Engineer: The target is the bacterial flagellar protein FlbD: MIPLTRLNGSEVWVNALLIESVEASPDTVVTLSTGRKLVVRETVGEIADRVTDYYRSIGLVRGIRGHRREGGSRDE

The starting nanobody is: QVKLEESGGGSVQAGGSLRLSCAASGHLSNLAIMGWFRQVPGKEREGVARIFRLAGIIWYADSVRDRFTISQDNAKNTVYLQMNSLKLEDTAIYYCTLSRYVRGRSNPEPLVWGQGTQVTVSS

The two are predicted to dock like this:
Amino acid sequence: MIPLTRLNGSEVWVNALLIESVEASPDTVVTLSTGRKLVVRETVGEIADRVTDYYRSIGLVRGIRGHRREGGSRDE
Amino acid sequence: QVKLEESGGGSVQAGGSLRLSCAASGHLSNLAIMGWFRQVPGKEREGVARIFRLAGIIWYADSVRDRFTISQDNAKNTVYLQMNSLKLEDTAIYYCTLSRYVRGRSNPEPLVWGQGTQVTVSS
């Protein structure tokens, strides 16, 4: 789960694995695989950081050295 | 060593549409950002659209928002730029680009550039 902020300032926790796309239009719109759309205050770049951090924490993307890996990033 | 090959450029009348394709050869990380820059002669290259492969995270330049759509086919390591409602000012060389995600940066500099494909919009 990652925290996001609606335009009204309320917090929403989103399952990052359900995010299908994110784009600014002109506010940031997060589209979930369920078809739900959220308009949030975070920039596209902030969401990219949070999504990547989450994927690394659960082992879906190679982490910084010493994190879970398959085939490689740990050894450096 | 990722190589990028653009296709789909050409000439079109104003108001028309073109679809650019860019295929990446070689290994492509899930942290790759692919996209498009363009260069009008005599001007600097400018970013047009980019997509971060992870979670389909997309950025557009304001000048093309709502007219251009970037998409990806990860099975083919290919990105597409659908260009609709083309204007004379969209005439440029369009370069496919590859960059790598960097934490804290929304637009990291491209590491790889394609050879470019000409798009010409006429009245």
């Amino acid at each position: 789960m990652i925290p996001l902020t609606r335009l009204n300032g309320s917090e929403v926790w989103v399952n990052a694995l359900l995010i299908e796309s994110v784009e600014a239009s002109p506010d940031t719109v997060v589209t979930l695989s369920t078809g739900r759309k959220l308009v949030v205050r975070e920039t596209v770049g902030e969401i990219a950081d949070r999504v990547t951090d989450y994927y690394r924490s659960i082992g879906l993307v190679r982490g910084i050295r010493g994190h879970r890996r398959e085939g490689g990033s740990r050894d450096e | 060593q990722v190589k990028l090959e653009e296709s789909g450029g050409g000439s079109v009348q104003a108001g028309g549409s073109l679809r650019l394709s860019c295929a990446a050869s070689g290994h492509l990380s899930n942290l790759a950002i692919m996209g498009w820059f363009r260069q009008v002669p005599g001007k600097e290259r400018e970013g047009v659209a980019r997509i971060f492969r992870l979670a389909g995270i997309i950025w557009y330049a304001d000048s093309v928002r709502d007219r251009f759509t970037i998409s990806q086919d990860n099975a083919k390591n290919t990105v597409y730029l659908q260009m609709n409602s083309l204007k004379l000012e969209d005439t440029a060389i369009y370069y496919c680009t590859l960059s790598r995600y960097v934490r804290g940066r929304s637009n990291p500099e491209p590491l790889v550039w394609g050879q470019g494909t000409q798009v010409t919009v006429s009245s």

How does it sit?

Analyst: All structures and binding changes here are computed predictions, not observations. Numbering runs sequentially along each chain, with no antibody scheme.

The binder's CDR2 lies along a target strand, where G56 and I58 hydrogen-bond backbone to backbone with target V22. Binder I57 nestles among target V22, V44, I47 and A48, while binder F52 and L54 rest on the target helix. From CDR3, Y101 and the G104 backbone hydrogen-bond to target D49, and R103 forms a salt bridge with target D53. Binder L31 meets target V61, and framework R65 bonds to the backbone of target A24.

Engineer: How do the binder mutations L28->I, A55->G and E109->T affect the favourability of binding?

Analyst: It is predicted to go up, so this variant becomes the incumbent. Binder A55 only grazes the target around I19 and V51, whereas G55 gains a backbone hydrogen bond with target S21. Glycine's flexibility may help CDR2 pair with the strand. Positions 28 and 109 make no lasting contact before or after, though their contribution cannot be excluded.

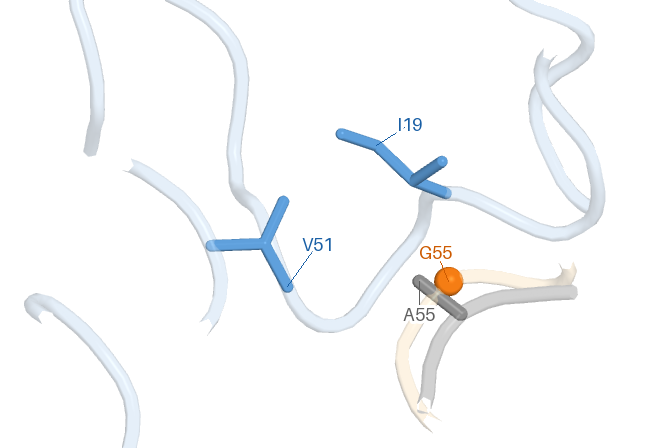
A55->G near target I19 and V51, with the old side chain gray, the new one orange and target residues blue. Here and below, any dashes link polar atoms that lie close in one sampled model; the discussion ignores those that don't recur across predictions.

Engineer: Suppose L31->I, G55->E and G104->P were introduced. What would happen?

Analyst: Binding would probably weaken sharply, and no reliable placement emerges. In the incumbent, L31 touches target V61, G55 bonds to target S21, and G104 to target D49. Glutamate may crowd the strand pairing, and proline has no backbone NH to donate, but their effects cannot be separated.

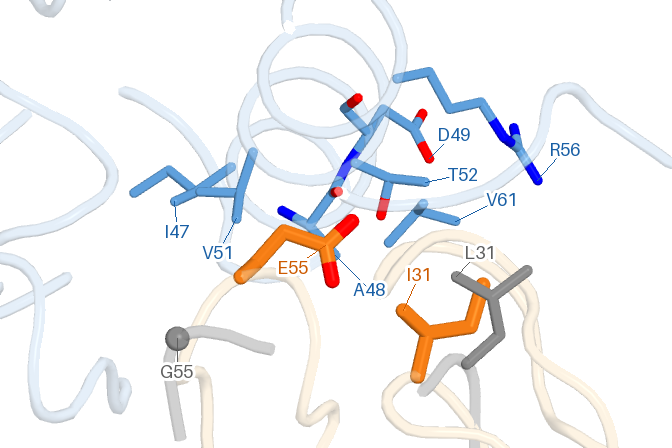
L31->I and G55->E overlaid on the earlier pose, with target V51, T52 and V61.

Engineer: Do N30->V, I57->L and G104->D make it a weaker binder?

Analyst: Yes, far weaker in the prediction, with its position uncertain. Binder N30 only skims target L60 and V61. Leucine branches differently from I57 and may fit the hollow by target V22 and I47 poorly, while aspartate at 104 would bring negative charge toward target D49.

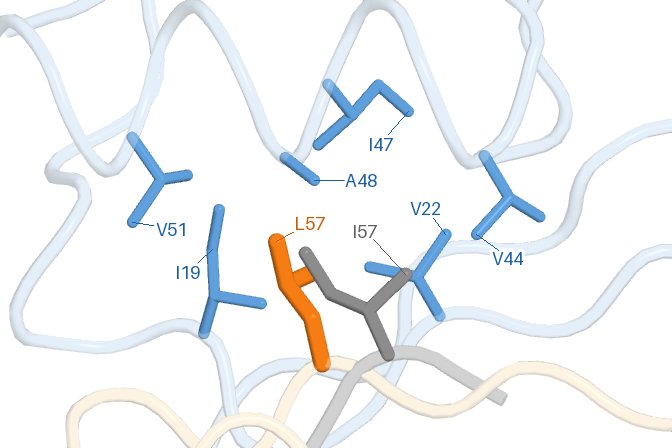
I57->L among target V22, V44, I47 and A48.

Engineer: How does binding respond to L54->F, G56->D and R103->Y?

Analyst: Its computed favourability drops steeply, leaving no dependable pose. The incumbent's L54 leans on target Y55 and V61, and a ring needs more room. Aspartate may disturb the pairing of G56 with target V22, and tyrosine cannot replace the salt bridge to target D53.

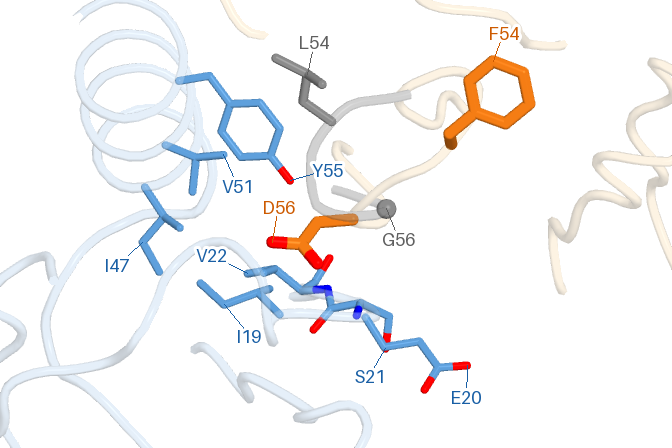
L54->F and G56->D overlaid on the earlier pose, with target V22, V51 and Y55.

Engineer: Suppose we take L54->F with I57->T and Y101->F?

Analyst: Binding would likely be much weaker, and the docking is unresolved. Besides the added bulk at 54, threonine puts a hydroxyl into the nonpolar hollow that I57 fills. Phenylalanine keeps the ring that Y101 lays on target A48 and T52, but lacks the hydroxyl to bond with target D49.

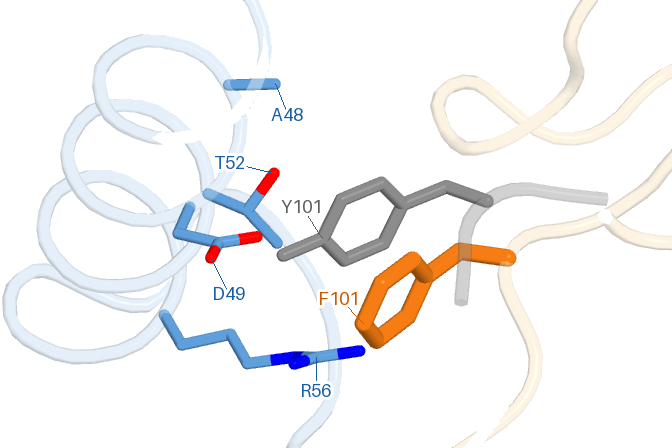
Y101->F overlaid on the earlier pose, with target A48, D49 and T52.

Engineer: Is the binder weaker with L31->I and I57->R?

Analyst: Yes, the prediction is far weaker and finds no trustworthy arrangement. Arginine would push a long, charged side chain among target V22, V44 and I47. That seems the likelier cause, although reshaping the binder's contact with target V61 at position 31 could also matter.

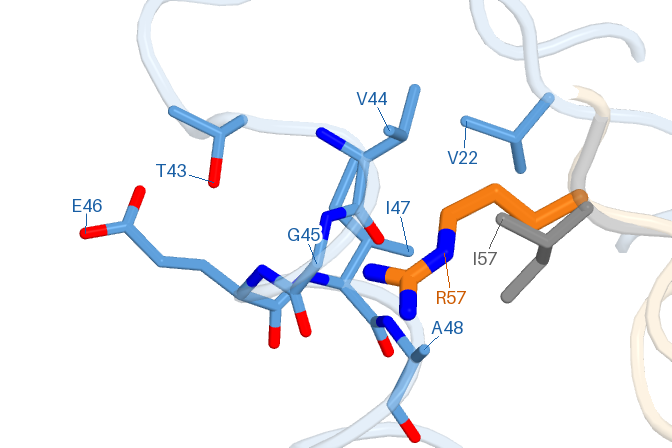
I57->R overlaid on the earlier pose, with target V22, V44, I47 and A48.

Engineer: What do F52->Y, I57->M and I58->E do to favourability?

Analyst: It is predicted to fall a long way, with no settled pose. Binder F52 rests on target A48, and tyrosine adds a polar tip. Methionine is greasy but lacks the compact branching of I57. Binder I58 lies against target E23, so glutamate there plausibly meets repulsion.

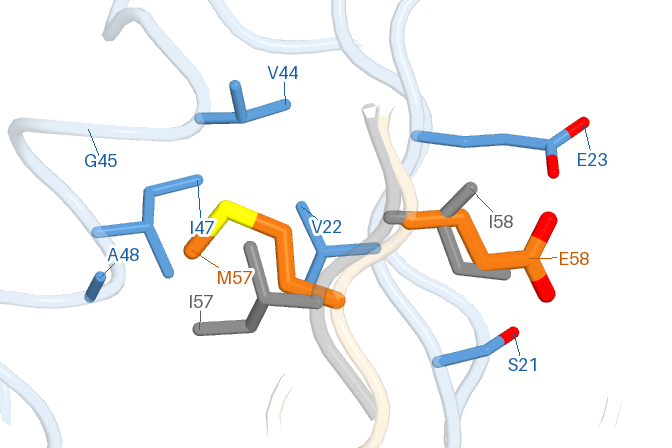
I57->M and I58->E overlaid on the earlier pose, with target V22, E23 and V44.

Engineer: What would happen with F52->G, G55->K and G56->A?

Analyst: Binding would probably suffer badly, and the binder cannot be placed with assurance. Position 52 loses the side chain that meets target A48. Both glycines bonded to target S21 and V22 gain side chains, where I suspect there is little space.

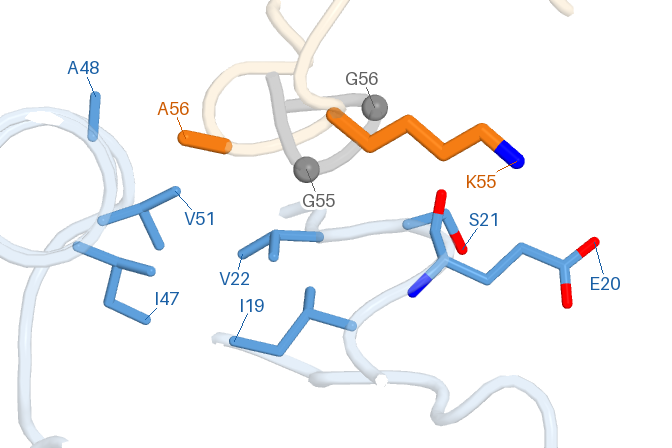
G55->K and G56->A overlaid on the earlier pose, with target S21, V22 and V51.

Engineer: Do G55->L, G56->R and I58->K weaken it?

Analyst: Yes, greatly, according to the model, which leaves the pose in doubt. All these binder positions pair with the target strand through their backbones. Lysine could suit neighbouring target E23, so bulk replacing the glycines is the more natural suspect.

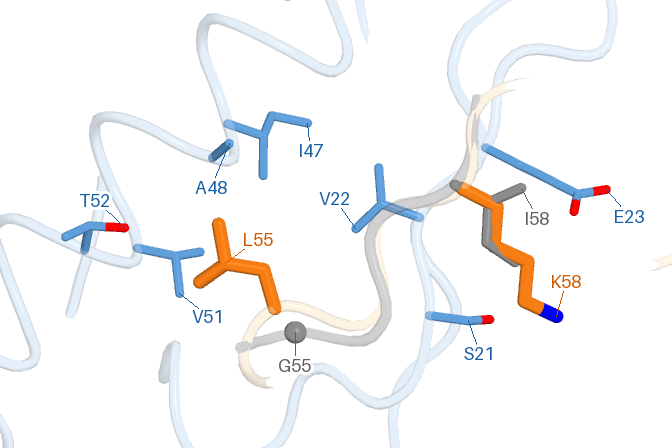
G55->L and I58->K overlaid on the earlier pose, with target S21, V22 and E23.

Engineer: How is favourability affected by L31->A, G55->N and W59->P?

Analyst: It goes far down in the prediction, without a credible binding mode. Alanine shortens the binder's reach toward target V61, and asparagine replaces the glycine bonded to target S21. Proline removes the ring that W59 sets against target V44 and may distort the binder's strand.

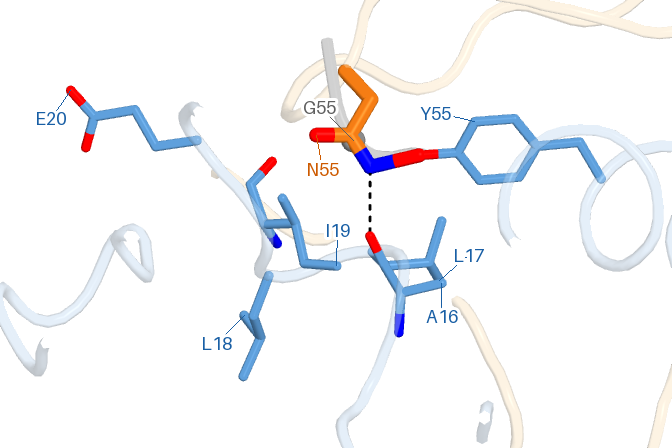
G55->N with target L18, I19, E20 and Y55.

Engineer: Suppose I33->V, F52->R and R105->S were introduced?

Analyst: Expect much weaker binding and an ill-defined complex. Binder I33 and R105 have no persistent target contact, so suspicion falls on arginine replacing F52 beside nonpolar target A48. The other mutations might still alter the loops' shape.

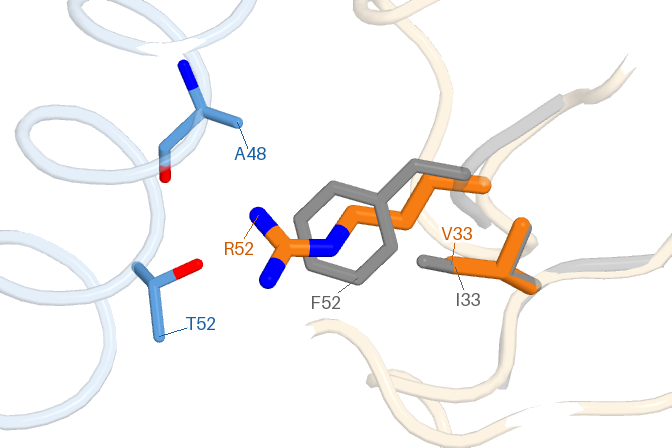
F52->R and I33->V overlaid on the earlier pose, with target A48 and T52.

Engineer: Do L54->Y, G56->D and Y101->L make it weaker?

Analyst: Yes, it is modelled as far weaker, with no clear docking. An aromatic ring at 54 again accompanies aspartate at the glycine paired with target V22. Leucine at 101 also gives up the ring on the target helix and the hydroxyl for target D49. Any of these could be responsible.

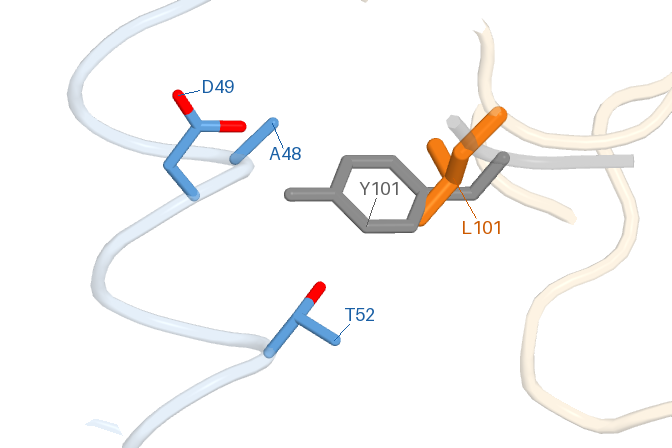
Y101->L overlaid on the earlier pose, with target A48, D49 and T52.

Engineer: How do N30->L and I58->K affect favourability?

Analyst: The predicted favourability rises, and this is the new incumbent. Where binder N30 only brushes target L60 and V61, leucine settles against V61, plausibly burying more nonpolar surface. K58 keeps the backbone bond to target V22 and the contact with target E23, now with a complementary charge. Neither mutation can take sole credit, but lysine's earlier failure probably owed more to the glycine replacements.

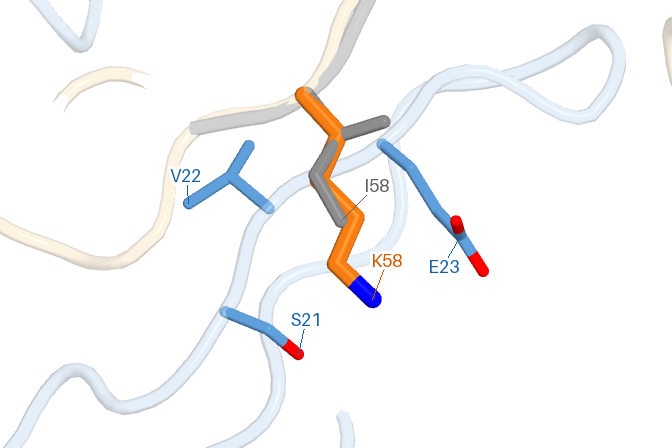
I58->K beside target S21, V22 and E23.

Engineer: What would I28->L, F52->L and W59->Y do?

Analyst: Binding would likely improve, and the variant takes over as incumbent. Binder position 28 returns to leucine, still without steady contact. L52 only grazes target A48 and T52, and Y59 keeps target V44 while losing tryptophan's contact with A48. Meanwhile binder L31 gains target T52, and L54 gains target V51 and T52. The smaller side chains may let the loops sit closer on the helix.

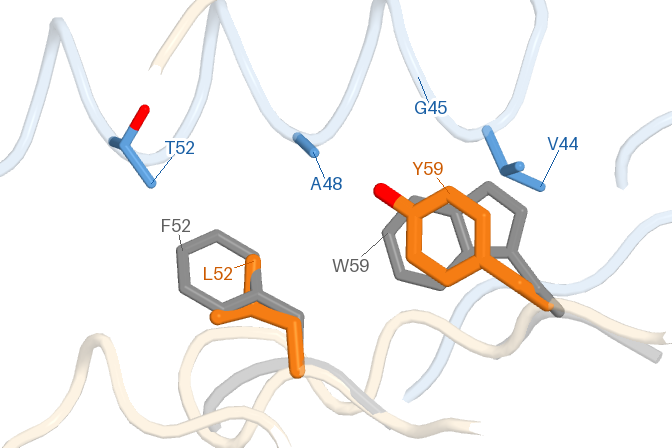
W59->Y and F52->L with target V44, A48 and T52.

Engineer: Is it weaker with L52->T, R100->E and R103->M?

Analyst: Yes, predicted binding is much weaker and the placement unreliable. Binder L52 touches the helix lightly and R100 just reaches target R62, so contacts say little about those mutations. Methionine at 103 cannot form the salt bridge to target D53, and the variant as a whole is less positive opposite an acidic helix face.

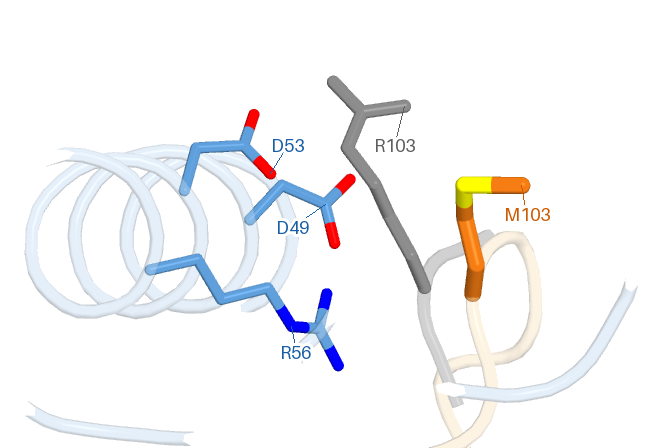
R103->M overlaid on the earlier pose, with target D49, D53 and R56.

Engineer: How does favourability change with L54->D and R103->G?

Analyst: It falls heavily in the model, and no convincing pose remains. Aspartate puts charge where binder L54 lies against target V51, T52 and Y55. Glycine removes the arginine that spans target D49 and D53. Either loss could be costly.

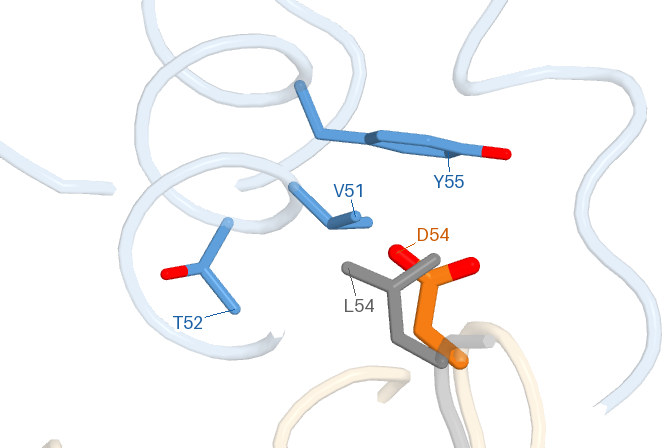
L54->D overlaid on the earlier pose, with target V51, T52 and Y55.

Engineer: Which design comes out best overall?

Analyst: The one carrying N30->L, F52->L, A55->G, I58->K, W59->Y and E109->T. It is predicted to bind far better than the start, with a confidently modelled interface in which K58 forms a salt bridge with target E23. Its sequence is: QVKLEESGGGSVQAGGSLRLSCAASGHLSLLAIMGWFRQVPGKEREGVARILRLGGIKYYADSVRDRFTISQDNAKNTVYLQMNSLKLEDTAIYYCTLSRYVRGRSNPTPLVWGQGTQVTVSS

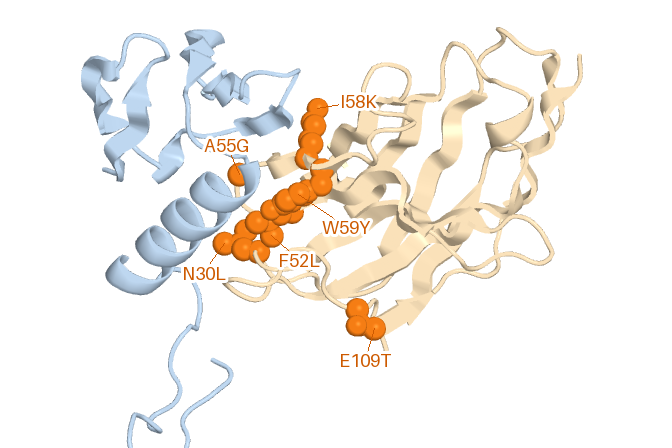
The final complex, with the target pale blue, the binder pale orange and side chains that differ from the start as orange spheres.

Engineer: So what does this target want from a binder?

Analyst: The predictions favor backbone pairing with target S21 and V22, through glycines at binder 55 and 56 and the backbone of 58, where lysine complements target E23.

Beside that strand, they favor nonpolar contact: binder I57 among target V22, V44, I47 and A48, L54 on target V51, T52 and Y55, L30 on target Y55 and V61, and L31 on target T52. Moderate size seems to suit binder 52 and 59, as leucine and tyrosine. The acidic helix face is best met by binder Y101, bonding to target D49, and R103, pairing with target D53.

Since the mutations come in groups, the warnings are inferences. The predictions argue against side chains at binder 55 and 56, any replacement tried for L54 or I57, proline at 59 or 104, negative charge facing target E23 or D49, and losing the hydroxyl of binder Y101 or the charge of R103.